# Designing a minibinder against the exodeoxyribonuclease 7 small subunit

The binder covers a largely hydrophobic surface formed by the helices of its target, the exodeoxyribonuclease 7 small subunit from Eubacteriales. Leucine, methionine and aromatic side chains line this surface, with charged residues around its edges.

Target sequence: MDKKEETKSVEEAFADLDEILEKLESQEISLEEAFGAYQQGMKLLKYCNEKVDLVEKKMLQMNEDGTLREF

Starting binder, 88 residues: SEEEFEELVEKAREAVEEFAELVEDDEVEELGEKAIEKLLEVGDEDFIREVLEGIIEGYRMYERMKGNPILGNTVYQLHVRFFKKIAQ

Here is the predicted structure of the unmutated complex.
């Protein structure tokens, strides 16, 4: 079973999203840089949405052995 | 082809209109339409195409995420700020 040690936490993803939003407010970035930031933001949002949806589907009502992946 | 490009522009305009309707903000529609108008003036068709496709995909992603209030606001802000940057 392979683990993805590089998987970003949801909290880290939101922090990155805050930085992206600030970058988009900056008057110093080019349109190309703004599009890159936009694309990264959408990728991070997709990631966050999938993580939240996955947790809800696992039905984490009680602490059940084997219902969470090993880390 | 020029026909495919014009179709892409039309789809992006429709995506902006539908996004504005979902967020119930007519000012977003005006902003997004102005952003597309300014984007078309850039003169680099390959770049314009990539941005238009990104806008369309961004709408589709928001539609899928609109039931999540935490993510919905961030998607809204991301689009509004991006549109403002283009429209400058």

Binder helix 3 runs past target F35, Y38, M42 and K46, while helix 4 reaches from target F14 across L21 and Y38 to L31. All structures and changes in binding described here are computed by a model, not measured. Every mutation is in the binder, and each variant is built on and compared with the best design so far.

## Helix 3 and the neighboring face of helix 4

Problem: What does E50R, a charge reversal in helix 3, do?

Solution: Predicted binding is unchanged. Glutamate and arginine both rest against target F35, suggesting that the sign of the charge matters little here. The starting design stays.

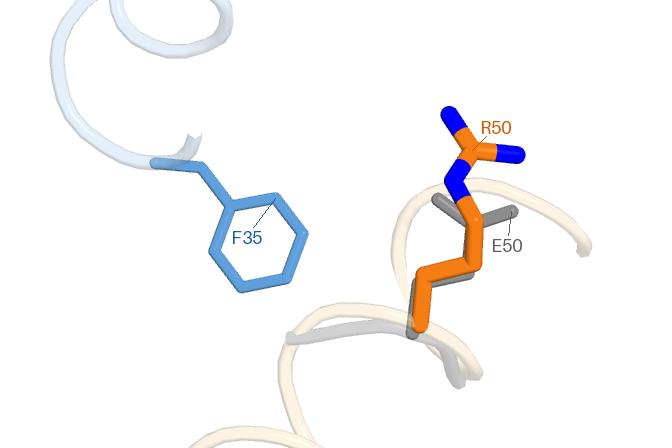
E50R beside target F35, with the old side chain in gray, the new one in orange and target residues in blue. Dashes in these pictures mark polar contacts in a single prediction; some don't hold up in repeat predictions, and the text doesn't count them.

Problem: How do I55E and M61V, both in helix 3, fare together?

Solution: The variant ranks worse and is dropped. Position 55 only grazes target Y38 either way, while the shorter V61 keeps target K46 but loses M42. Binder E57 gains a salt bridge to target K46, and binder L71 leaves target C48. Lost hydrophobic contact or the new charge at 55 could be responsible.

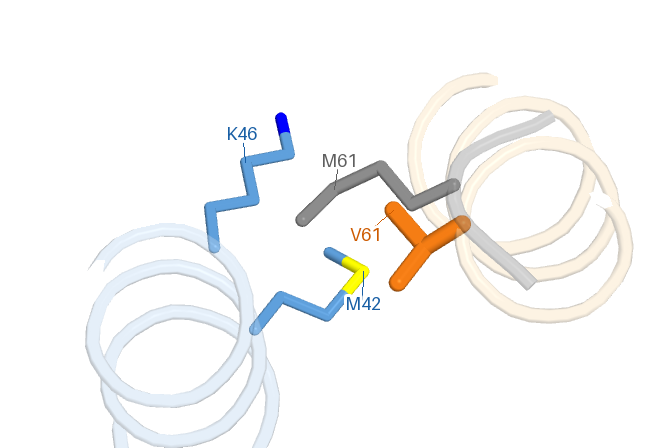
M61V with target M42 and K46.

Problem: What happens when L78W puts a large ring in helix 4?

Solution: Predicted binding is greatly reduced. Leucine fits among target L21, Y38, G41 and M42. Tryptophan adds target L45 and a hydrogen bond to the Y38 backbone, but loses L21. The hollow over the target's glycine probably suits leucine's size and shape better, and L78 stays.

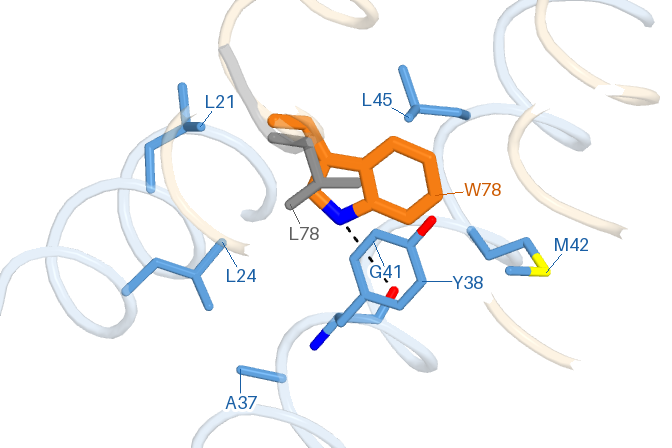
L78W among target L21, Y38, G41, M42 and L45.

Problem: Does pairing M61F in helix 3 with K85R in helix 4 matter?

Solution: The variant ranks level and is not kept. F61 spreads onto target L45 and N49 just as binder M65 loses them, so coverage seems merely to change hands. R85 keeps lysine's hydrogen bond to the target I29 backbone, loses the one to S26 and reaches L31.

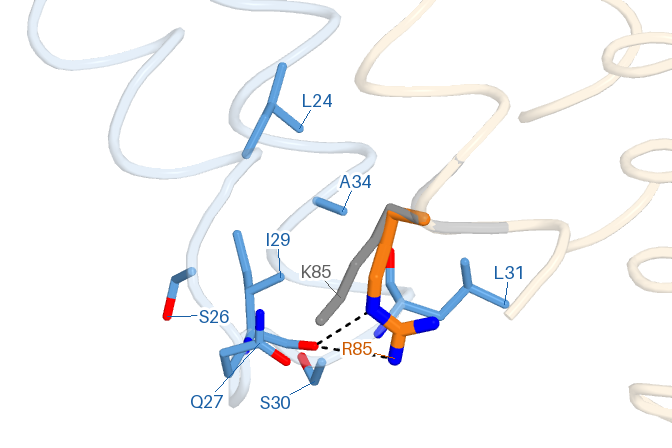
K85R near target S26, I29, L31 and A34.

Problem: How does a small polar side chain, L78N, fare in helix 4?

Solution: It underperforms in silico. Asparagine hydrogen-bonds to the target Y38 backbone but gives up L21 and M42. As with tryptophan, that bond apparently cannot replace leucine's hydrophobic fit, so L78 remains.

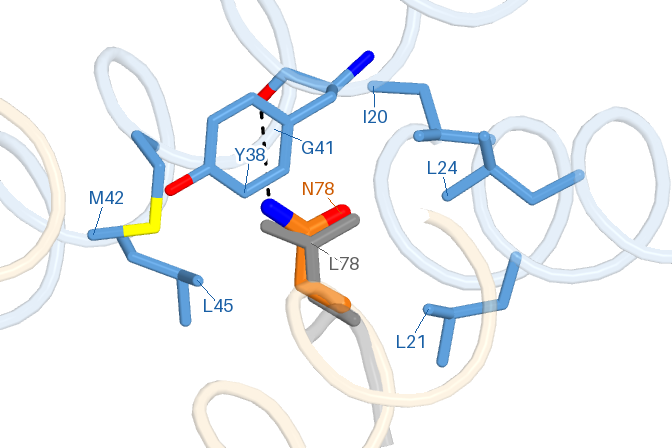
L78N among target L21, Y38, G41 and M42.

## Around the rim of the interface

Problem: What follows from L39I in helix 2 plus R81Y in helix 4?

Solution: The model sees no real difference, and neither is kept. Position 39 loses its faint touch on target L31. Y81 lies along target L21, L24 and E25 as arginine did, without the salt bridge to E25 or the hydrogen bond to the L21 backbone. Those polar links appear dispensable, though shifts at binder T74 and K85 might compensate.

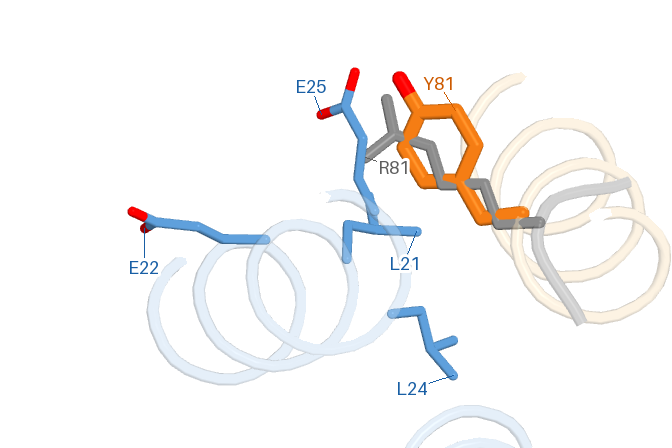
R81Y beside target L21, L24 and E25.

Problem: What about L39M in helix 2 with F47Y in helix 3?

Solution: The ranking holds steady, so the starting design stays. M39 reaches target F35, while Y47 keeps target E32 and F35 but loses L31. Binder E50 leaves F35 to hydrogen-bond with target Q39, and other contacts shift too. Gains and losses may simply balance.

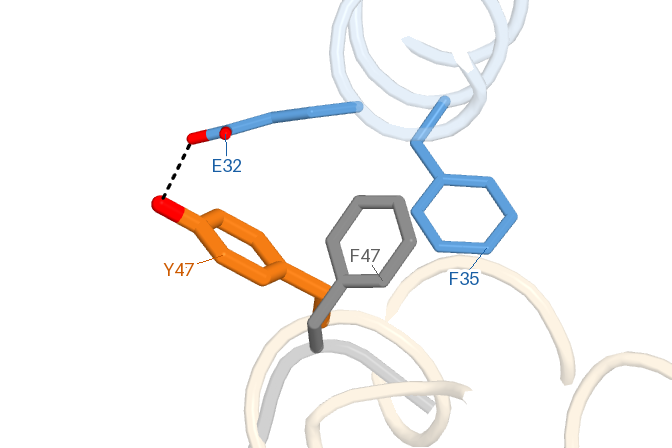
F47Y near target E32 and F35, with the old binder superimposed on the new pose.

Problem: What is the effect of removing a helix 4 charge with K85I?

Solution: The variant is about as likely to bind, by the model, and is set aside. Isoleucine cannot make lysine's hydrogen bonds to the backbone of target loop residues S26 and I29. It still touches target I29 and A34 and adds L24, so nonpolar contact seems an adequate substitute.

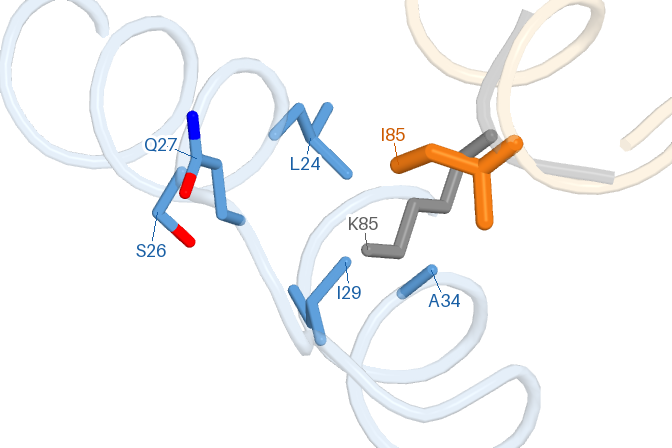
K85I with target L24, S26, I29 and A34.

Problem: Does E50R behave differently alongside Q77E in helix 4?

Solution: Predicted binding stays where it was, and neither is adopted. Position 50 still meets target F35, and position 77 still meets target L21. Both probably make contact through their carbon stems, leaving their tips free to vary.

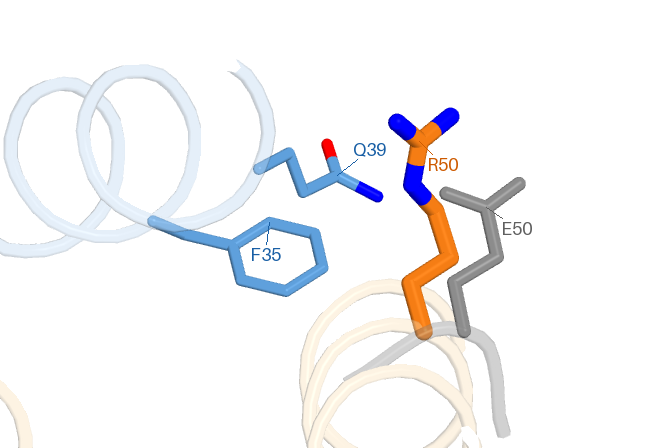
E50R near target F35 and Q39.

## Where helices 3 and 4 meet the target

Problem: How does M65R in helix 3 combine with H79I in helix 4?

Solution: The pair outperforms the starting design in silico and becomes the best design so far. R65 hydrogen-bonds to target N49 but loses methionine's contact with L45. I79 only brushes target Y38, whereas histidine hydrogen-bonded to it and touched M42. Binder E57 gains a salt bridge to target K46, and binder L71 reaches target V52. This variant alone cannot show which mutation helps.

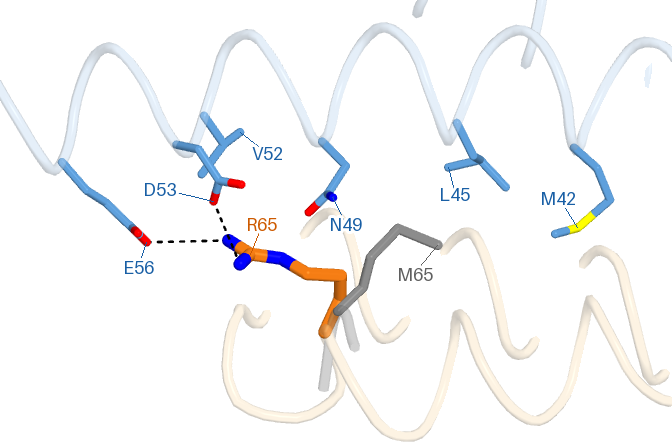
M65R near target L45, N49 and V52.

Problem: What do Q77S and I86Y do to helix 4?

Solution: They reduce predicted binding and are discarded. S77 still touches target L21. Y86 keeps target L31 and adds a hydrogen bond to its backbone, but binder F47 loses L31. The bulky tyrosine may crowd this corner, although the serine could also contribute.

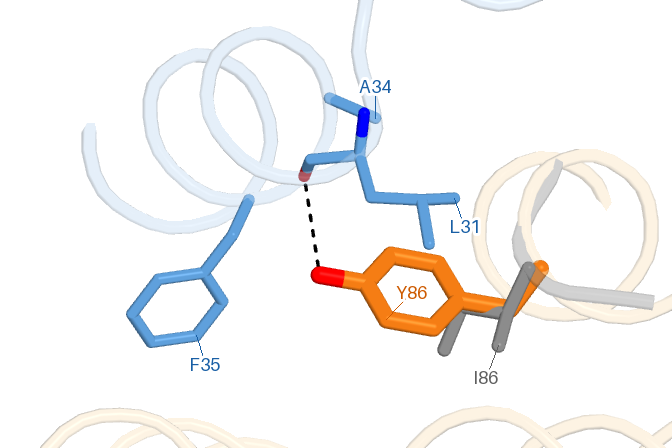
I86Y beside target L31, A34 and F35.

Problem: Does E50R matter now that M65R and H79I are present?

Solution: The ranking again stays put. Arginine leans on target F35 as glutamate does, with no apparent benefit from its charge, and E50 is retained.

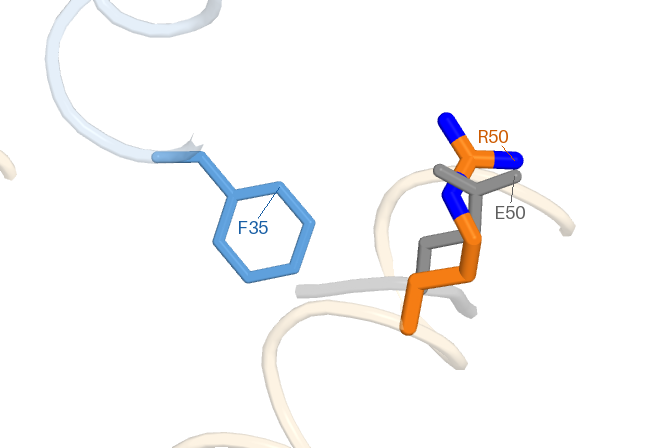
E50R against target F35.

Problem: What if R65M restores the original helix 3 residue?

Solution: Predicted binding is improved, making this the best design so far. Methionine gives up the hydrogen bond to target N49 but touches both N49 and L45, and binder M61 also reaches L45. An uncharged, nonpolar side chain seems to suit this spot better.

Only H79I now separates the design from the start, so it earns the credit for the earlier gain. Its sparse contacts do not explain why. One possibility is that burying a polar histidine costs more than its hydrogen bond repays.

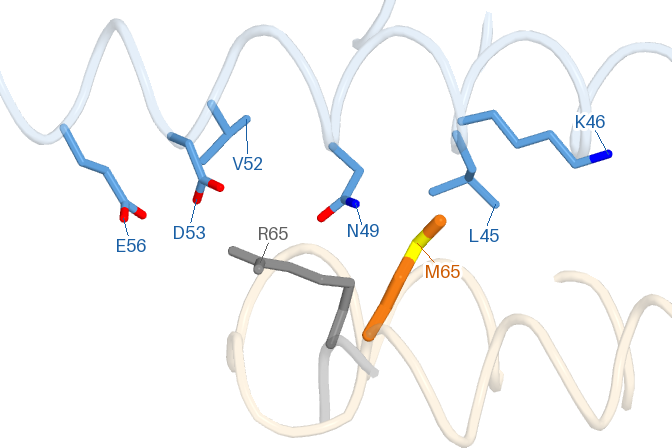
R65M near target L45, K46 and N49.

Problem: How does the shorter side chain of M65V fare?

Solution: It ranks alongside methionine, which stays. Valine touches target N49 but not L45. Since both valine and arginine miss L45, arginine's disadvantage more plausibly comes from its charge or bulk than from that missing contact.

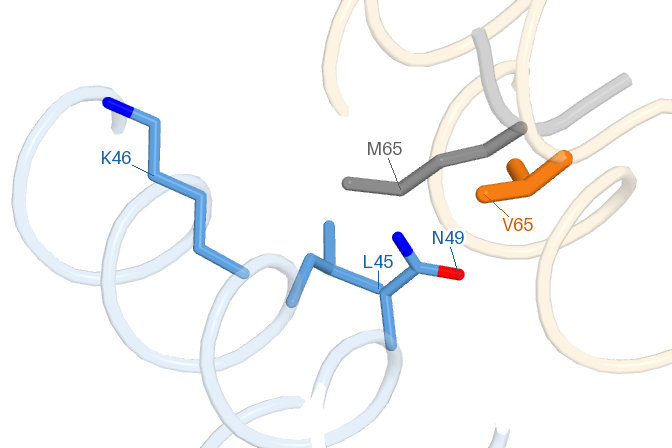
M65V with target L45, K46 and N49.

## Helix 4 along target L21 and L24

Problem: What comes of combining L78M and K85P?

Solution: This variant is less likely to bind, by the model, and is dropped. M78 keeps all of leucine's partners and adds target I20 and L24. K85, which in the best design so far rests on target L24 and A34, becomes a proline touching only I29. Binder E57 also loses target M42. Proline may distort the helix end, or methionine may fit less well despite its reach; the pair cannot separate these explanations.

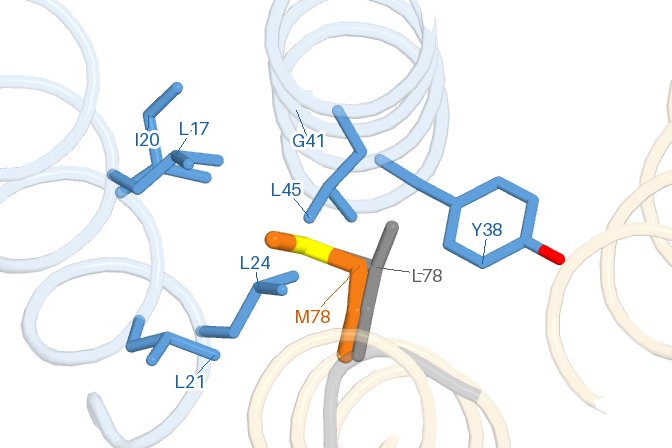
L78M among target I20, L21, L24, Y38 and G41.

Problem: How do R81F and I86V fare together?

Solution: Predicted binding is essentially the same, and neither is carried forward. Like tyrosine, F81 covers target L21, L24 and E25 without arginine's polar bonds, suggesting that a broad contact surface is enough. The smaller V86 still reaches target L31.

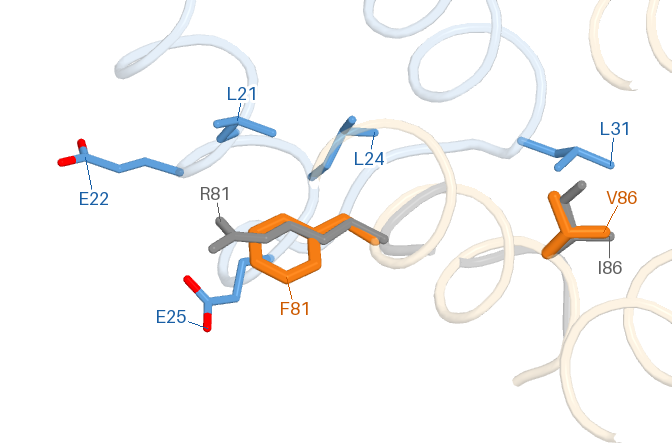
R81F and I86V with target L21, L24, E25 and L31.

## Helix 3 along target F35, M42 and K46

Problem: What does trimming a side chain with E50A do?

Solution: The model rates the two designs about equally, so E50 stays. Even alanine touches target F35, which suggests that the useful contact lies close to the binder's backbone.

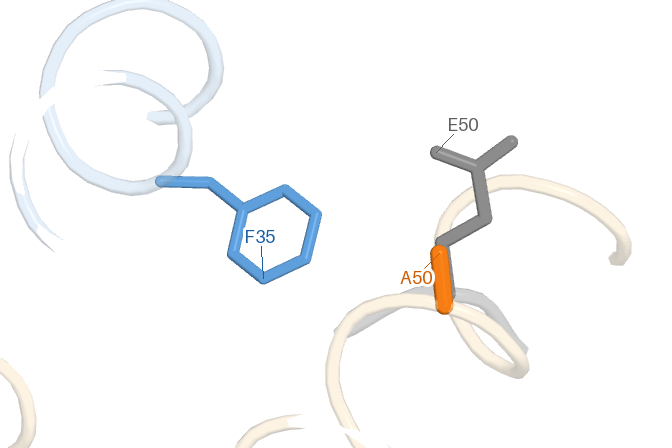
E50A beside target F35.

Problem: How does M61L compare with methionine?

Solution: It performs comparably in silico and is not adopted. Leucine loses target L45 but holds M42 and K46. Methionine, phenylalanine and leucine all reach M42, whereas valine, in a pair that ranked worse, does not. Reach toward M42 may therefore be what counts.

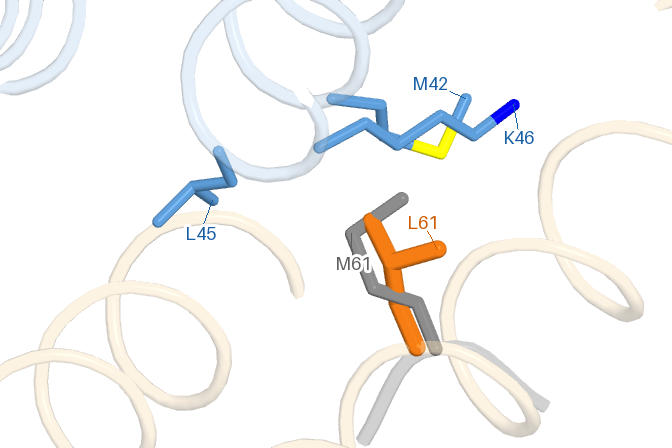
M61L with target M42, L45 and K46.

Problem: What happens when E57D shortens an acidic side chain?

Solution: Predicted binding hardly moves, and E57 stays. Aspartate loses the salt bridge to target K46 and only skims M42, so that charge pair appears to contribute little.

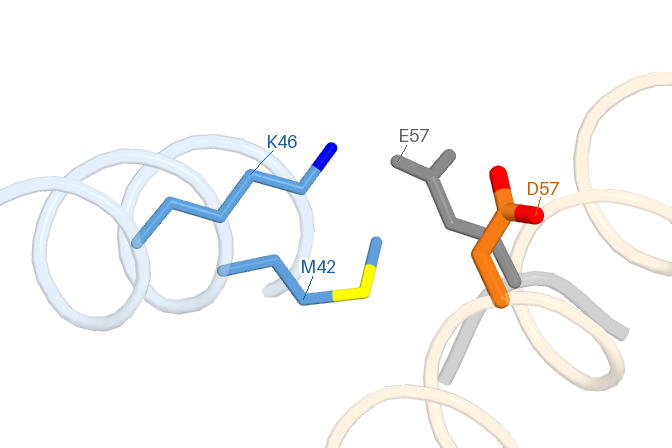
D57 from the E57D mutation, shown with target M42 and K46.

## What this target wants from a binder

The best design overall is the starting sequence with H79I alone. It ranks far better than the start, and its interface is predicted with confidence.

Final binder: SEEEFEELVEKAREAVEEFAELVEDDEVEELGEKAIEKLLEVGDEDFIREVLEGIIEGYRMYERMKGNPILGNTVYQLIVRFFKKIAQ

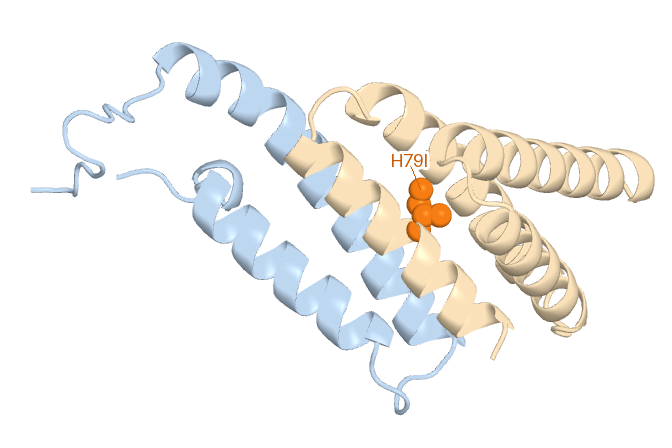
The whole final complex, with the target in pale blue, the binder in pale orange and the side chain that differs from the start as orange spheres.

The predictions favor a well-fitted hydrophobic center. Binder position 78 does best with leucine, set among target L21, Y38, G41 and M42, and neighboring position 79 prefers isoleucine to histidine. Position 61 suits a nonpolar side chain that reaches target M42, and position 65 takes methionine or valine. Binder F47, V51 and F82 surround target F35, while binder I70, L71, T74 and V75 cover target F14, L17 and L45. Apart from F47, these supporting residues are untested, so their importance is inferred from the structure.

The rim is more forgiving in the model. Position 50 accepts acidic, basic or small residues, 81 accepts arginine or an aromatic ring, 85 accepts lysine, arginine or isoleucine, and 86 accepts isoleucine or valine. The salt bridges to target E25 and K46 appear optional.

The predictions argue against tryptophan or asparagine at 78 and arginine at 65, even though each adds a hydrogen bond. Glutamate at 55 with valine at 61, serine at 77 with tyrosine at 86, and methionine at 78 with proline at 85 are disfavored as pairs. On this surface, the model appears to reward nonpolar side chains of suitable shape more than extra polar bonds.